An aspartate on a helix of the target, a catechol 2,3-dioxygenase-like enzyme of the lactoylglutathione lyase family, lay among small hydrophobic residues at the site faced by a 113-residue nanobody. All structures and effects on binding were computed, and none has been tested experimentally.

Target sequence: MIDHLDHLVLTTADEAACIDFYTRVLGMRLESFGAGRSAFVFGAQKINLHVRGREFEPKAHLPVPGALDLCFIASVPLEDFIRHAEACGQRIIEGPVLRTGAAFRIRSVYLRDPDLNLIEVSERAEA

Starting nanobody: DVQLQASGGGSVQAGGSLRLSCVASQNIFKFSVMGWYRQVPGSQRERVALIVNGNTLYAGSVEGRFTISRDNAKNSIYLQMNNLKPEDSAVYYCRAYRGRTYWGQGTQVTVSS

Predicted starting complex, target first:
């Protein structure tokens, strides 16, 4: 029945900090849609953005800032991402380490977004 | 420290126009997110418009009527407000983000019917 994940929703406590992180640090594109709605677009996917206390309905039962644990596949070598993230003032909290991805093995680093969501950024690891 | 100075508020009849200005004490090139917020008594500040690396976002209630713009040479952002409505009456604040948030002082906009 289900083919793939189309999008998810991130609820943030700090819209400006969140936009800065996902656009400047992760390189996603900010887009607007509908009446006052926004998303971060990357590849063939998006993350719709809600602000805590002003979420659009219908919404998750508990749209708690900081509740997400996300893994992204980088479009650049992982070491280039690490240099970029550190130049943006981000701290890598774990990795590089090997992990099992959905389609292939991955090599990952971890950081926190402004809501302290766990953000894993990975590259394909060849077996 | 960064200081923001907002101006251009005033009184206008419904259907009128105002242009708000926000001047930064430092080069605004370094701010990743800048924007305008508004507040009516008894409510939280509401985002009106943001500008992010040339991309703009608007609250649904102002889209098509308000335009945010940025002039790096003048260290300024602007809010052009057209076709103003009584519900646009509020104190308007500019905001800049660079590792932390900086707020300007408010400028009052009053729209009479």
């Amino acid at each position: 029945m289900i083919d793939h994940l189309d999008h998810l929703v991130l609820t943030t406590a700090d819209e400006a900090a969140c936009i800065d992180f996902y656009t400047r640090v992760l390189g996603m594109r900010l887009e607007s849609f509908g009446a006052g709605r926004s998303a971060f677009v990357f590849g063939a996917q998006k993350i719709n953005l809600h602000v805590r206390g002003r979420e659009f309905e219908p919404k998750a039962h508990l749209p708690v800032p900081g509740a997400l644990d996300l893994c992204f596949i980088a479009s650049v070598p992982l070491e280039d991402f690490i240099r970029h993230a550190e130049a943006c003032g981000q701290r890598i909290i774990e990795g590089p380490v090997l992990r099992t991805g959905a389609a292939f093995r991955i090599r990952s680093v971890y950081l926190r977004d402004p809501d302290l969501n766990l953000i894993e950024v990975s590259e394909r690891a060849e077996a | 420290d960064v200081q923001l100075q907002a101006s251009g508020g005033g009184s206008v009849q419904a259907g009128g126009s105002l242009r708000l200005s926000c001047v930064a004490s430092q080069n605004i090139f370094k701010f990743s997110v800048m924007g305008w917020y508004r507040q009516v008594p008894g409510s939280q500040r509401e985002r009106v418009a943001l500008i992010v690396n040339g991309n703009t976002l608007y609250a649904g209630s102002v889209e098509g009527r308000f335009t945010i713009s940025r002039d790096n040479a003048k260290n300024s952002i602007y809010l052009q407000m057209n076709n103003l409505k009584p519900e646009d009456s509020a104190v308007y604040y500019c905001r800049a983000y660079r590792g932390r948030t900086y707020w300007g002082q408010g400028t009052q906009v009053t729209v009479s019917s």

Residues are numbered sequentially along each chain, not by an antibody scheme. In the starting model, the target's Asp20 met binder residues Ser32, Val33 and Tyr97, while the target's Asp14 and Glu15 formed salt bridges with binder Arg95 and Arg47, respectively. The binder's CDR2 loop reached the target strands carrying Leu30, Ser32 and Ser38. Each variant was built on and compared with the reference, the best design up to that point.

## Variant 1: L57S

According to the structural model, L57S greatly decreased binding. Leu57 in CDR2 had rested against the target's Ser32 and Ser38, and with serine the binder could not be placed reliably. The small polar side chain probably left this strand surface uncovered.

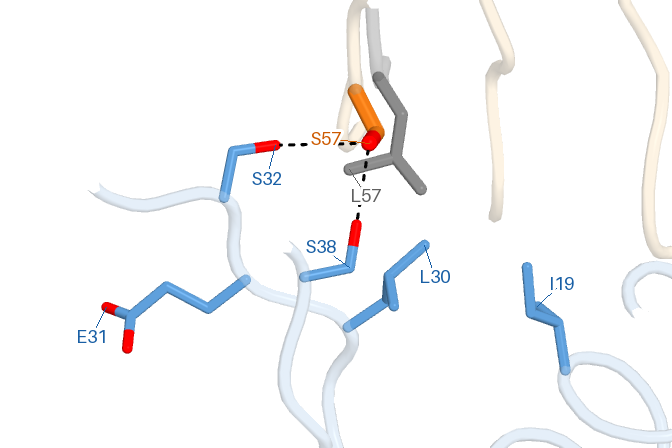
L57S beside target Leu30, Ser32 and Ser38, with the old side chain in gray, the new one in orange and target residues in blue. Only one of the repeated predictions is pictured each time, with dashes for its possible hydrogen bonds; only those that persist from model to model count as bonds in the text.

## Variant 2: Y97P

With Y97P, the binder was predicted to underperform the reference. Tyr97 in CDR3 had covered target Ala16, Ala17 and Asp20, whereas proline reached only Ala16. Binder Leu50 gained contact with target Ala16 and binder Arg98 with target Arg24, but binder Leu57 left target Ser38. Proline was probably too compact to span the helix face.

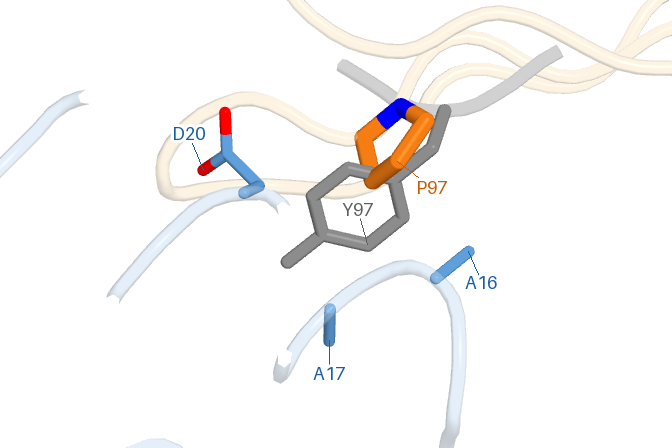
Y97P with target Ala16, Ala17 and Asp20.

## Variant 3: V33D

V33D appeared to impair modeled binding severely. Val33 in CDR1 had nestled against target Ala16, Ile19 and Asp20, and no dependable complex emerged with aspartate. A carboxylate would be poorly suited to a hydrophobic patch that already bordered a negative charge.

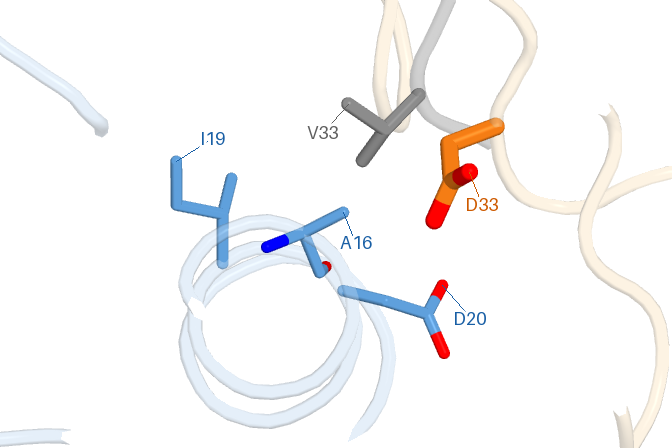
V33D with target Ala16, Ile19 and Asp20.

## Variant 4: T56K

Predicted target engagement with T56K was comparable to the reference. Both threonine and lysine at this CDR2 position only grazed the target's Ser32, so the added charge apparently had little to act on. The starting design remained the reference.

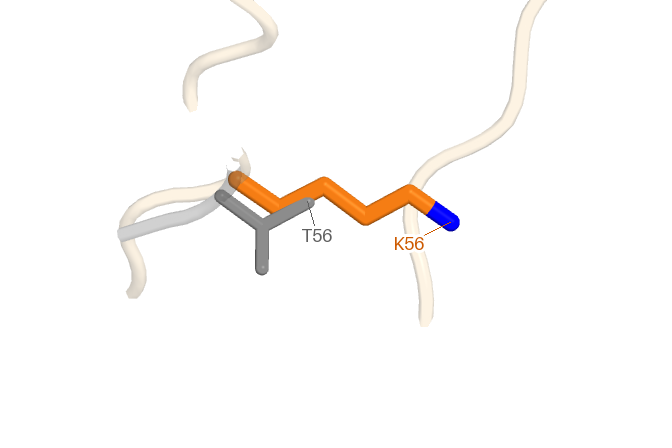
T56K, with no target residue near enough to be drawn.

## Variant 5: N55V

According to the model, N55V increased binding. Asn55 in CDR2 had formed a hydrogen bond to the backbone of target Leu30, and valine made nonpolar contact with that residue instead. Burying hydrophobic surface may have been worth more than a hydrogen bond that water could also supply. This variant became the reference.

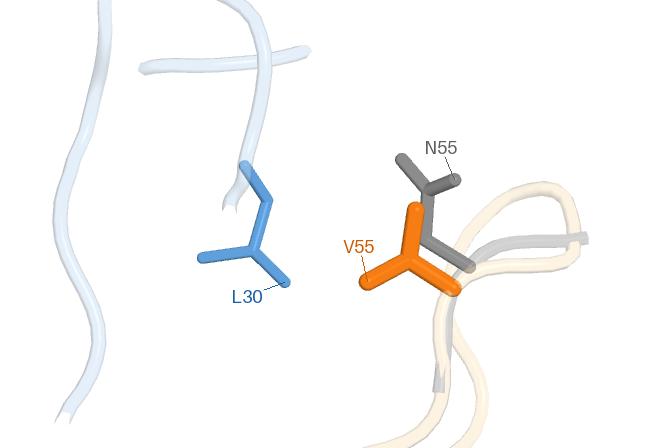
N55V next to target Leu30.

## Variant 6: Y97K

The Y97K binder fell far below the reference in predicted binding. Tyrosine had lain across target Ala16, Ala17 and Asp20, and lysine left the binding mode unresolved. Although lysine could in principle pair with Asp20, a flexible, charged side chain was probably a poor cover for the alanines.

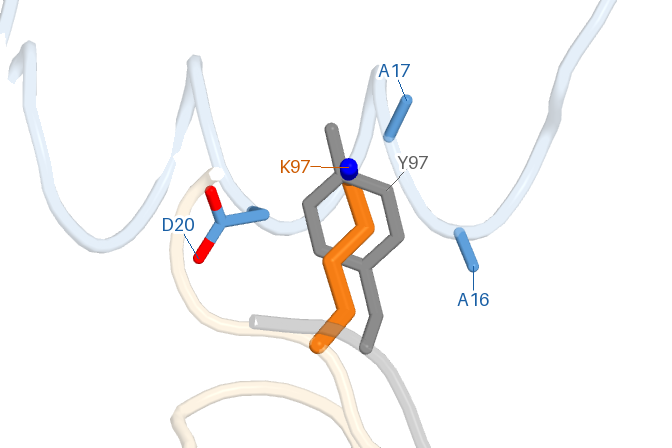
Y97K with target Ala16, Ala17 and Asp20.

## Variant 7: V33M

V33M appeared to weaken predicted binding sharply. Valine's contacts with target Ala16, Ile19 and Asp20 gave way to an uncertain placement of the binder. Because methionine is also hydrophobic, this result and that of V33D suggested that the position required a compact shape as well as nonpolar character.

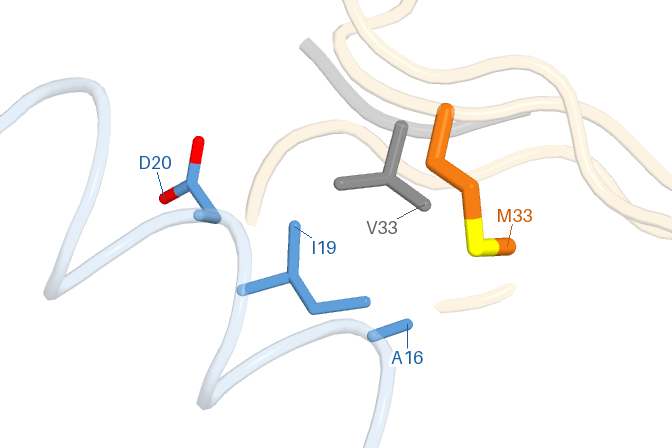
V33M with target Ala16, Ile19 and Asp20.

## Variant 8: Y97L

Computed engagement improved with Y97L. Leucine kept tyrosine's contacts with target Ala16 and Ala17 but not with Asp20, which gained a hydrogen bond from the backbone of binder Gly99. A salt bridge between binder Glu46 and target Arg54 was lost. Taken with proline and lysine, this suggested that position 97 needed an uncharged side chain large enough to cover both alanines. The replacement was carried forward.

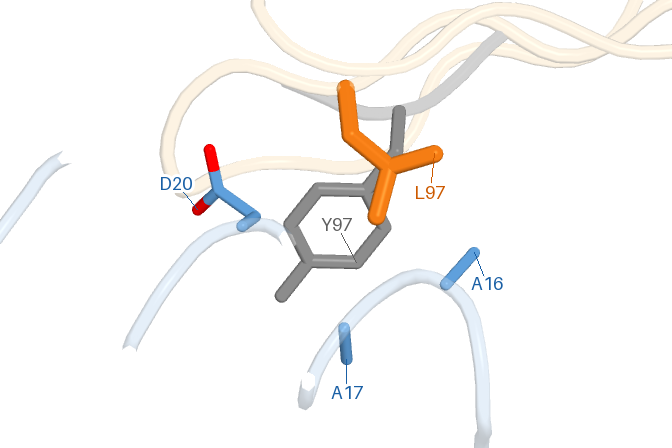
Y97L with target Ala16, Ala17 and Asp20.

## Variant 9: S32E/V52L/G99W

According to the model, S32E/V52L/G99W greatly decreased binding. In the reference, binder Ser32 and the Gly99 backbone had hydrogen-bonded to target Asp20, with Ser32 also touching target Arg24. Binder Val52 in CDR2 had leaned on target Ile19 and Leu30. The variant yielded no trustworthy arrangement. Repulsion between glutamate and Asp20 or crowding by the larger side chains was plausible, but the three effects could not be separated.

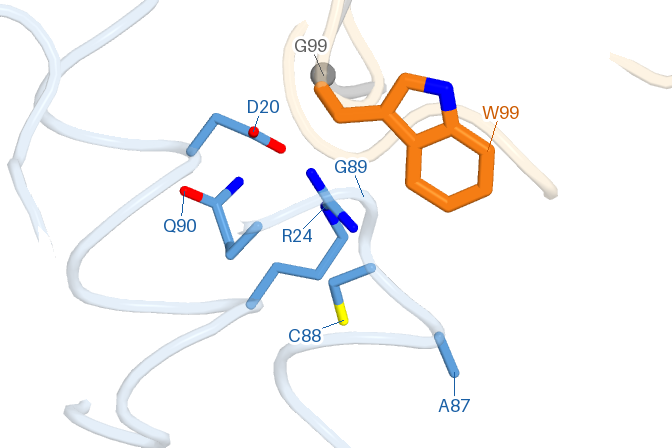
G99W with target residues including Asp20, Arg24 and Gln90.

## Variant 10: F29N/S32T/L97Y

The F29N/S32T/L97Y binder was predicted to outperform the reference. Position 29 in CDR1 made no stable target contact before or after. Thr32 preserved serine's hydrogen bond to target Asp20 and lay against that residue rather than target Arg24. The restored Tyr97 reached Asp20 as well as both alanines, while binder Val33 lost contact with Asp20.

The fit around the aspartate may have improved, but no single replacement could be credited, particularly as leucine had earlier been favored over tyrosine. All three entered the reference.

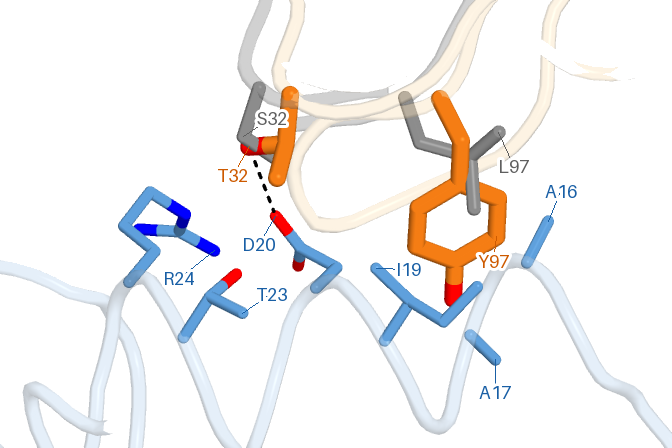
L97Y and S32T with target residues including Ala16, Ala17, Asp20 and Arg24.

## Variant 11: T32N/L50R/L57V

T32N/L50R/L57V appeared to impair modeled binding severely. Binder Thr32 had bonded to target Asp20, and the CDR2 residues Leu50 and Leu57 had contacted target Glu15 and Ser38, respectively. The variant could not be positioned with confidence. Arginine might have been expected to complement Glu15, but any such benefit did not offset the combined disturbance of three contacts.

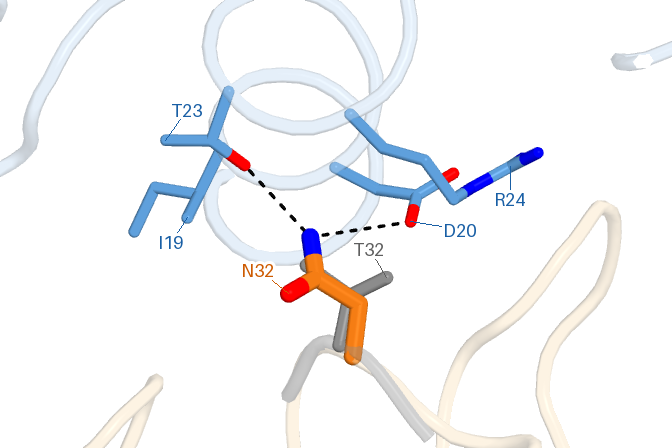
T32N with target Ile19, Asp20, Thr23 and Arg24.

## Variant 12: V33M

Predicted engagement was much reduced when V33M was applied to the updated reference. Valine now touched only target Ala16 and Ile19, yet methionine again gave no reliable complex. The space apparently remained too tight for a longer side chain.

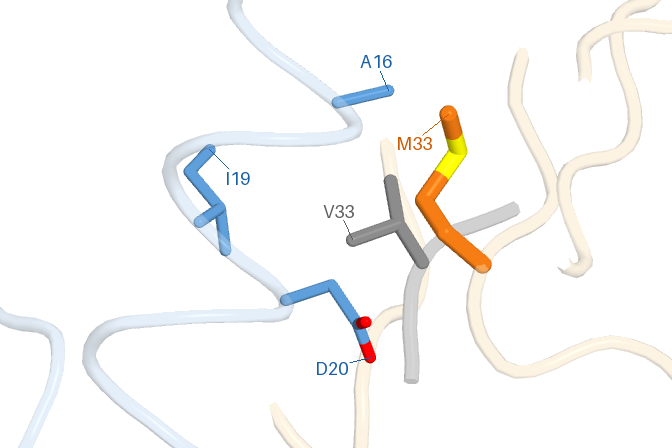
V33M with target Ala16, Ile19 and Asp20.

## Variant 13: K30R/N53G/G99N

According to the model, K30R/N53G/G99N left binding essentially unaffected. Binder positions 30 and 53 had no persistent target contact in either form. Asn99 retained glycine's hydrogen bond to target Asp20, consistent with an interaction made by the backbone rather than the side chain. The reference was kept.

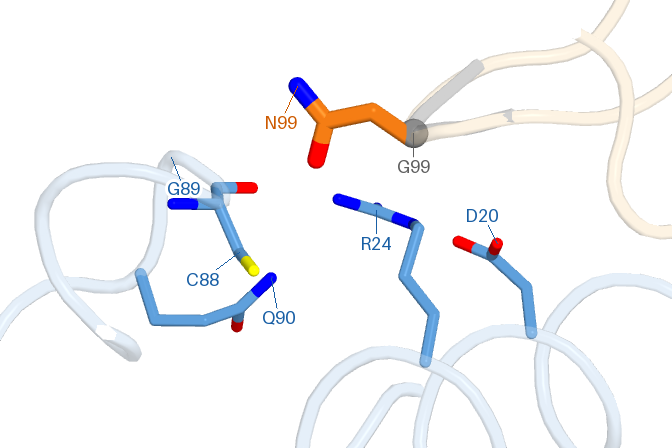
G99N with target residues including Asp20, Arg24 and Gln90.

## Variant 14: T56L

The T56L binder was predicted to perform like the reference and was not adopted. Leucine, like threonine, merely brushed the target's Ser32. Since lysine had also been neutral, this position probably lay too far out for its chemistry to matter.

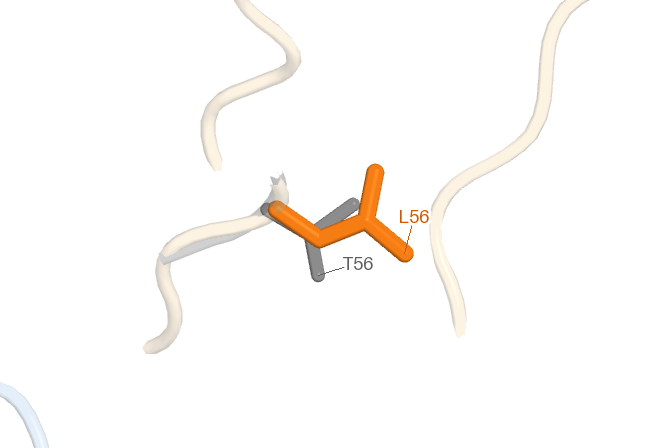
T56L, with no target residue within drawing range.

## Variant 15: T56I/L57F/R95E

T56I/L57F/R95E appeared to weaken computed binding greatly. Binder Thr56 had been peripheral, but Leu57 had contacted target Ser38, and Arg95 in CDR3 had formed the salt bridge to target Asp14. No convincing bound structure was obtained. Charge reversal opposite Asp14 was a likely cause, although the bulkier phenylalanine could also have contributed.

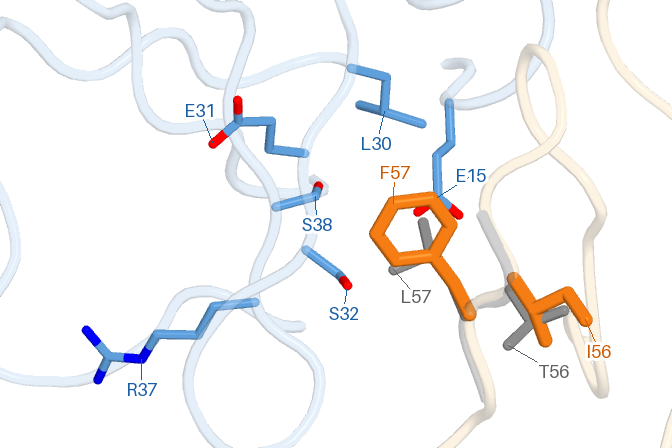
L57F and T56I, laid onto the earlier design's pose, with target residues including Leu30, Ser32 and Ser38.

## Variant 16: T32Q/V52M/G99R

Modeled engagement with T32Q/V52M/G99R fell far below the reference. Binder Thr32 and Gly99 had both bonded to target Asp20, and Val52 had sat against target Ile19 and Leu30. The variant's orientation on the target was indeterminate. All three replacements added bulk and may have crowded the interface, though none was assessed alone.

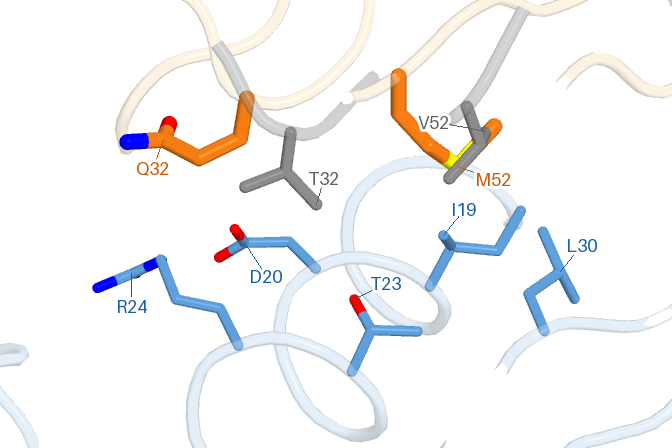
T32Q and V52M with target residues including Ile19, Asp20 and Leu30.

## Variant 17: R98K

According to the model, R98K greatly decreased binding. Arg98 in CDR3 had lain against target Arg24 despite their like charges, and lysine also touched it. Binder Leu57 gained contact with target Ser32, and binder Glu63 formed a hydrogen bond to the backbone of target Gly36, but the bond from binder Gly99 to target Asp20 disappeared. Arginine may have helped position CDR3, although the contacts did not fully explain so large an effect.

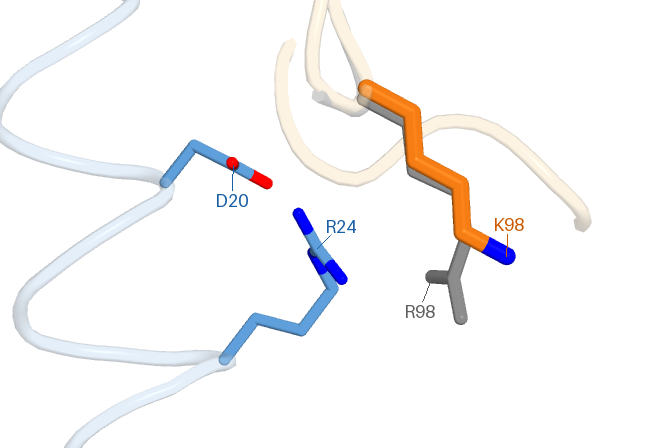
R98K with target Asp20 and Arg24.

## Requirements of the site

The best design was variant 10, which differed from the start by F29N/S32T/N55V. Its interface was modeled with confidence, and its predicted binding was far better than that of the starting nanobody.

Final nanobody: DVQLQASGGGSVQAGGSLRLSCVASQNINKFTVMGWYRQVPGSQRERVALIVNGVTLYAGSVEGRFTISRDNAKNSIYLQMNNLKPEDSAVYYCRAYRGRTYWGQGTQVTVSS

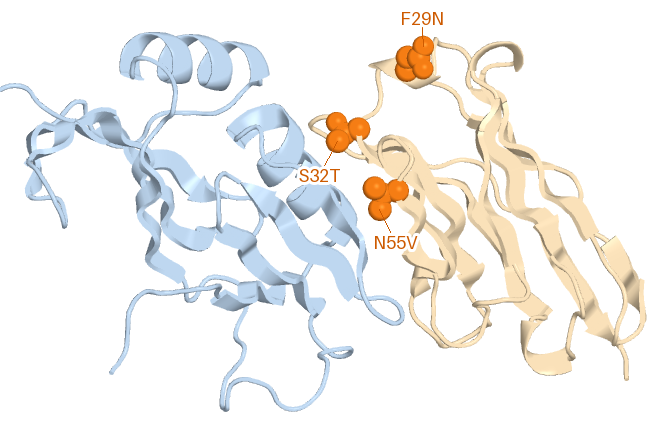
The final complex, with the target in pale blue, the binder in pale orange and the side chains that differ from the start as orange spheres.

Along the target helix, the predictions favored compact valine at binder position 33 against Ala16 and Ile19, and tyrosine or leucine at position 97 over Ala16 and Ala17. Target Asp20 was served by a small hydroxyl side chain at binder position 32 and by the backbone at position 99. Binder Arg95 and Arg47 complemented target Asp14 and Glu15, and arginine was preferred to lysine at position 98, beside target Arg24.

In CDR2, the favored surface was hydrophobic, with binder Leu50 against target Glu15, Val52 against Ile19 and Leu30, Val55 against Leu30, and Leu57 against Ser38. Position 56 tolerated both replacements tried alone, without predicted gain.

The predictions argued against aspartate or methionine at binder position 33, proline or lysine at 97, serine at 57 and lysine at 98. Larger side chains than threonine at 32 or valine at 52, arginine at 50 and charge reversal at 95 were also disfavored, although only in combination with other replacements.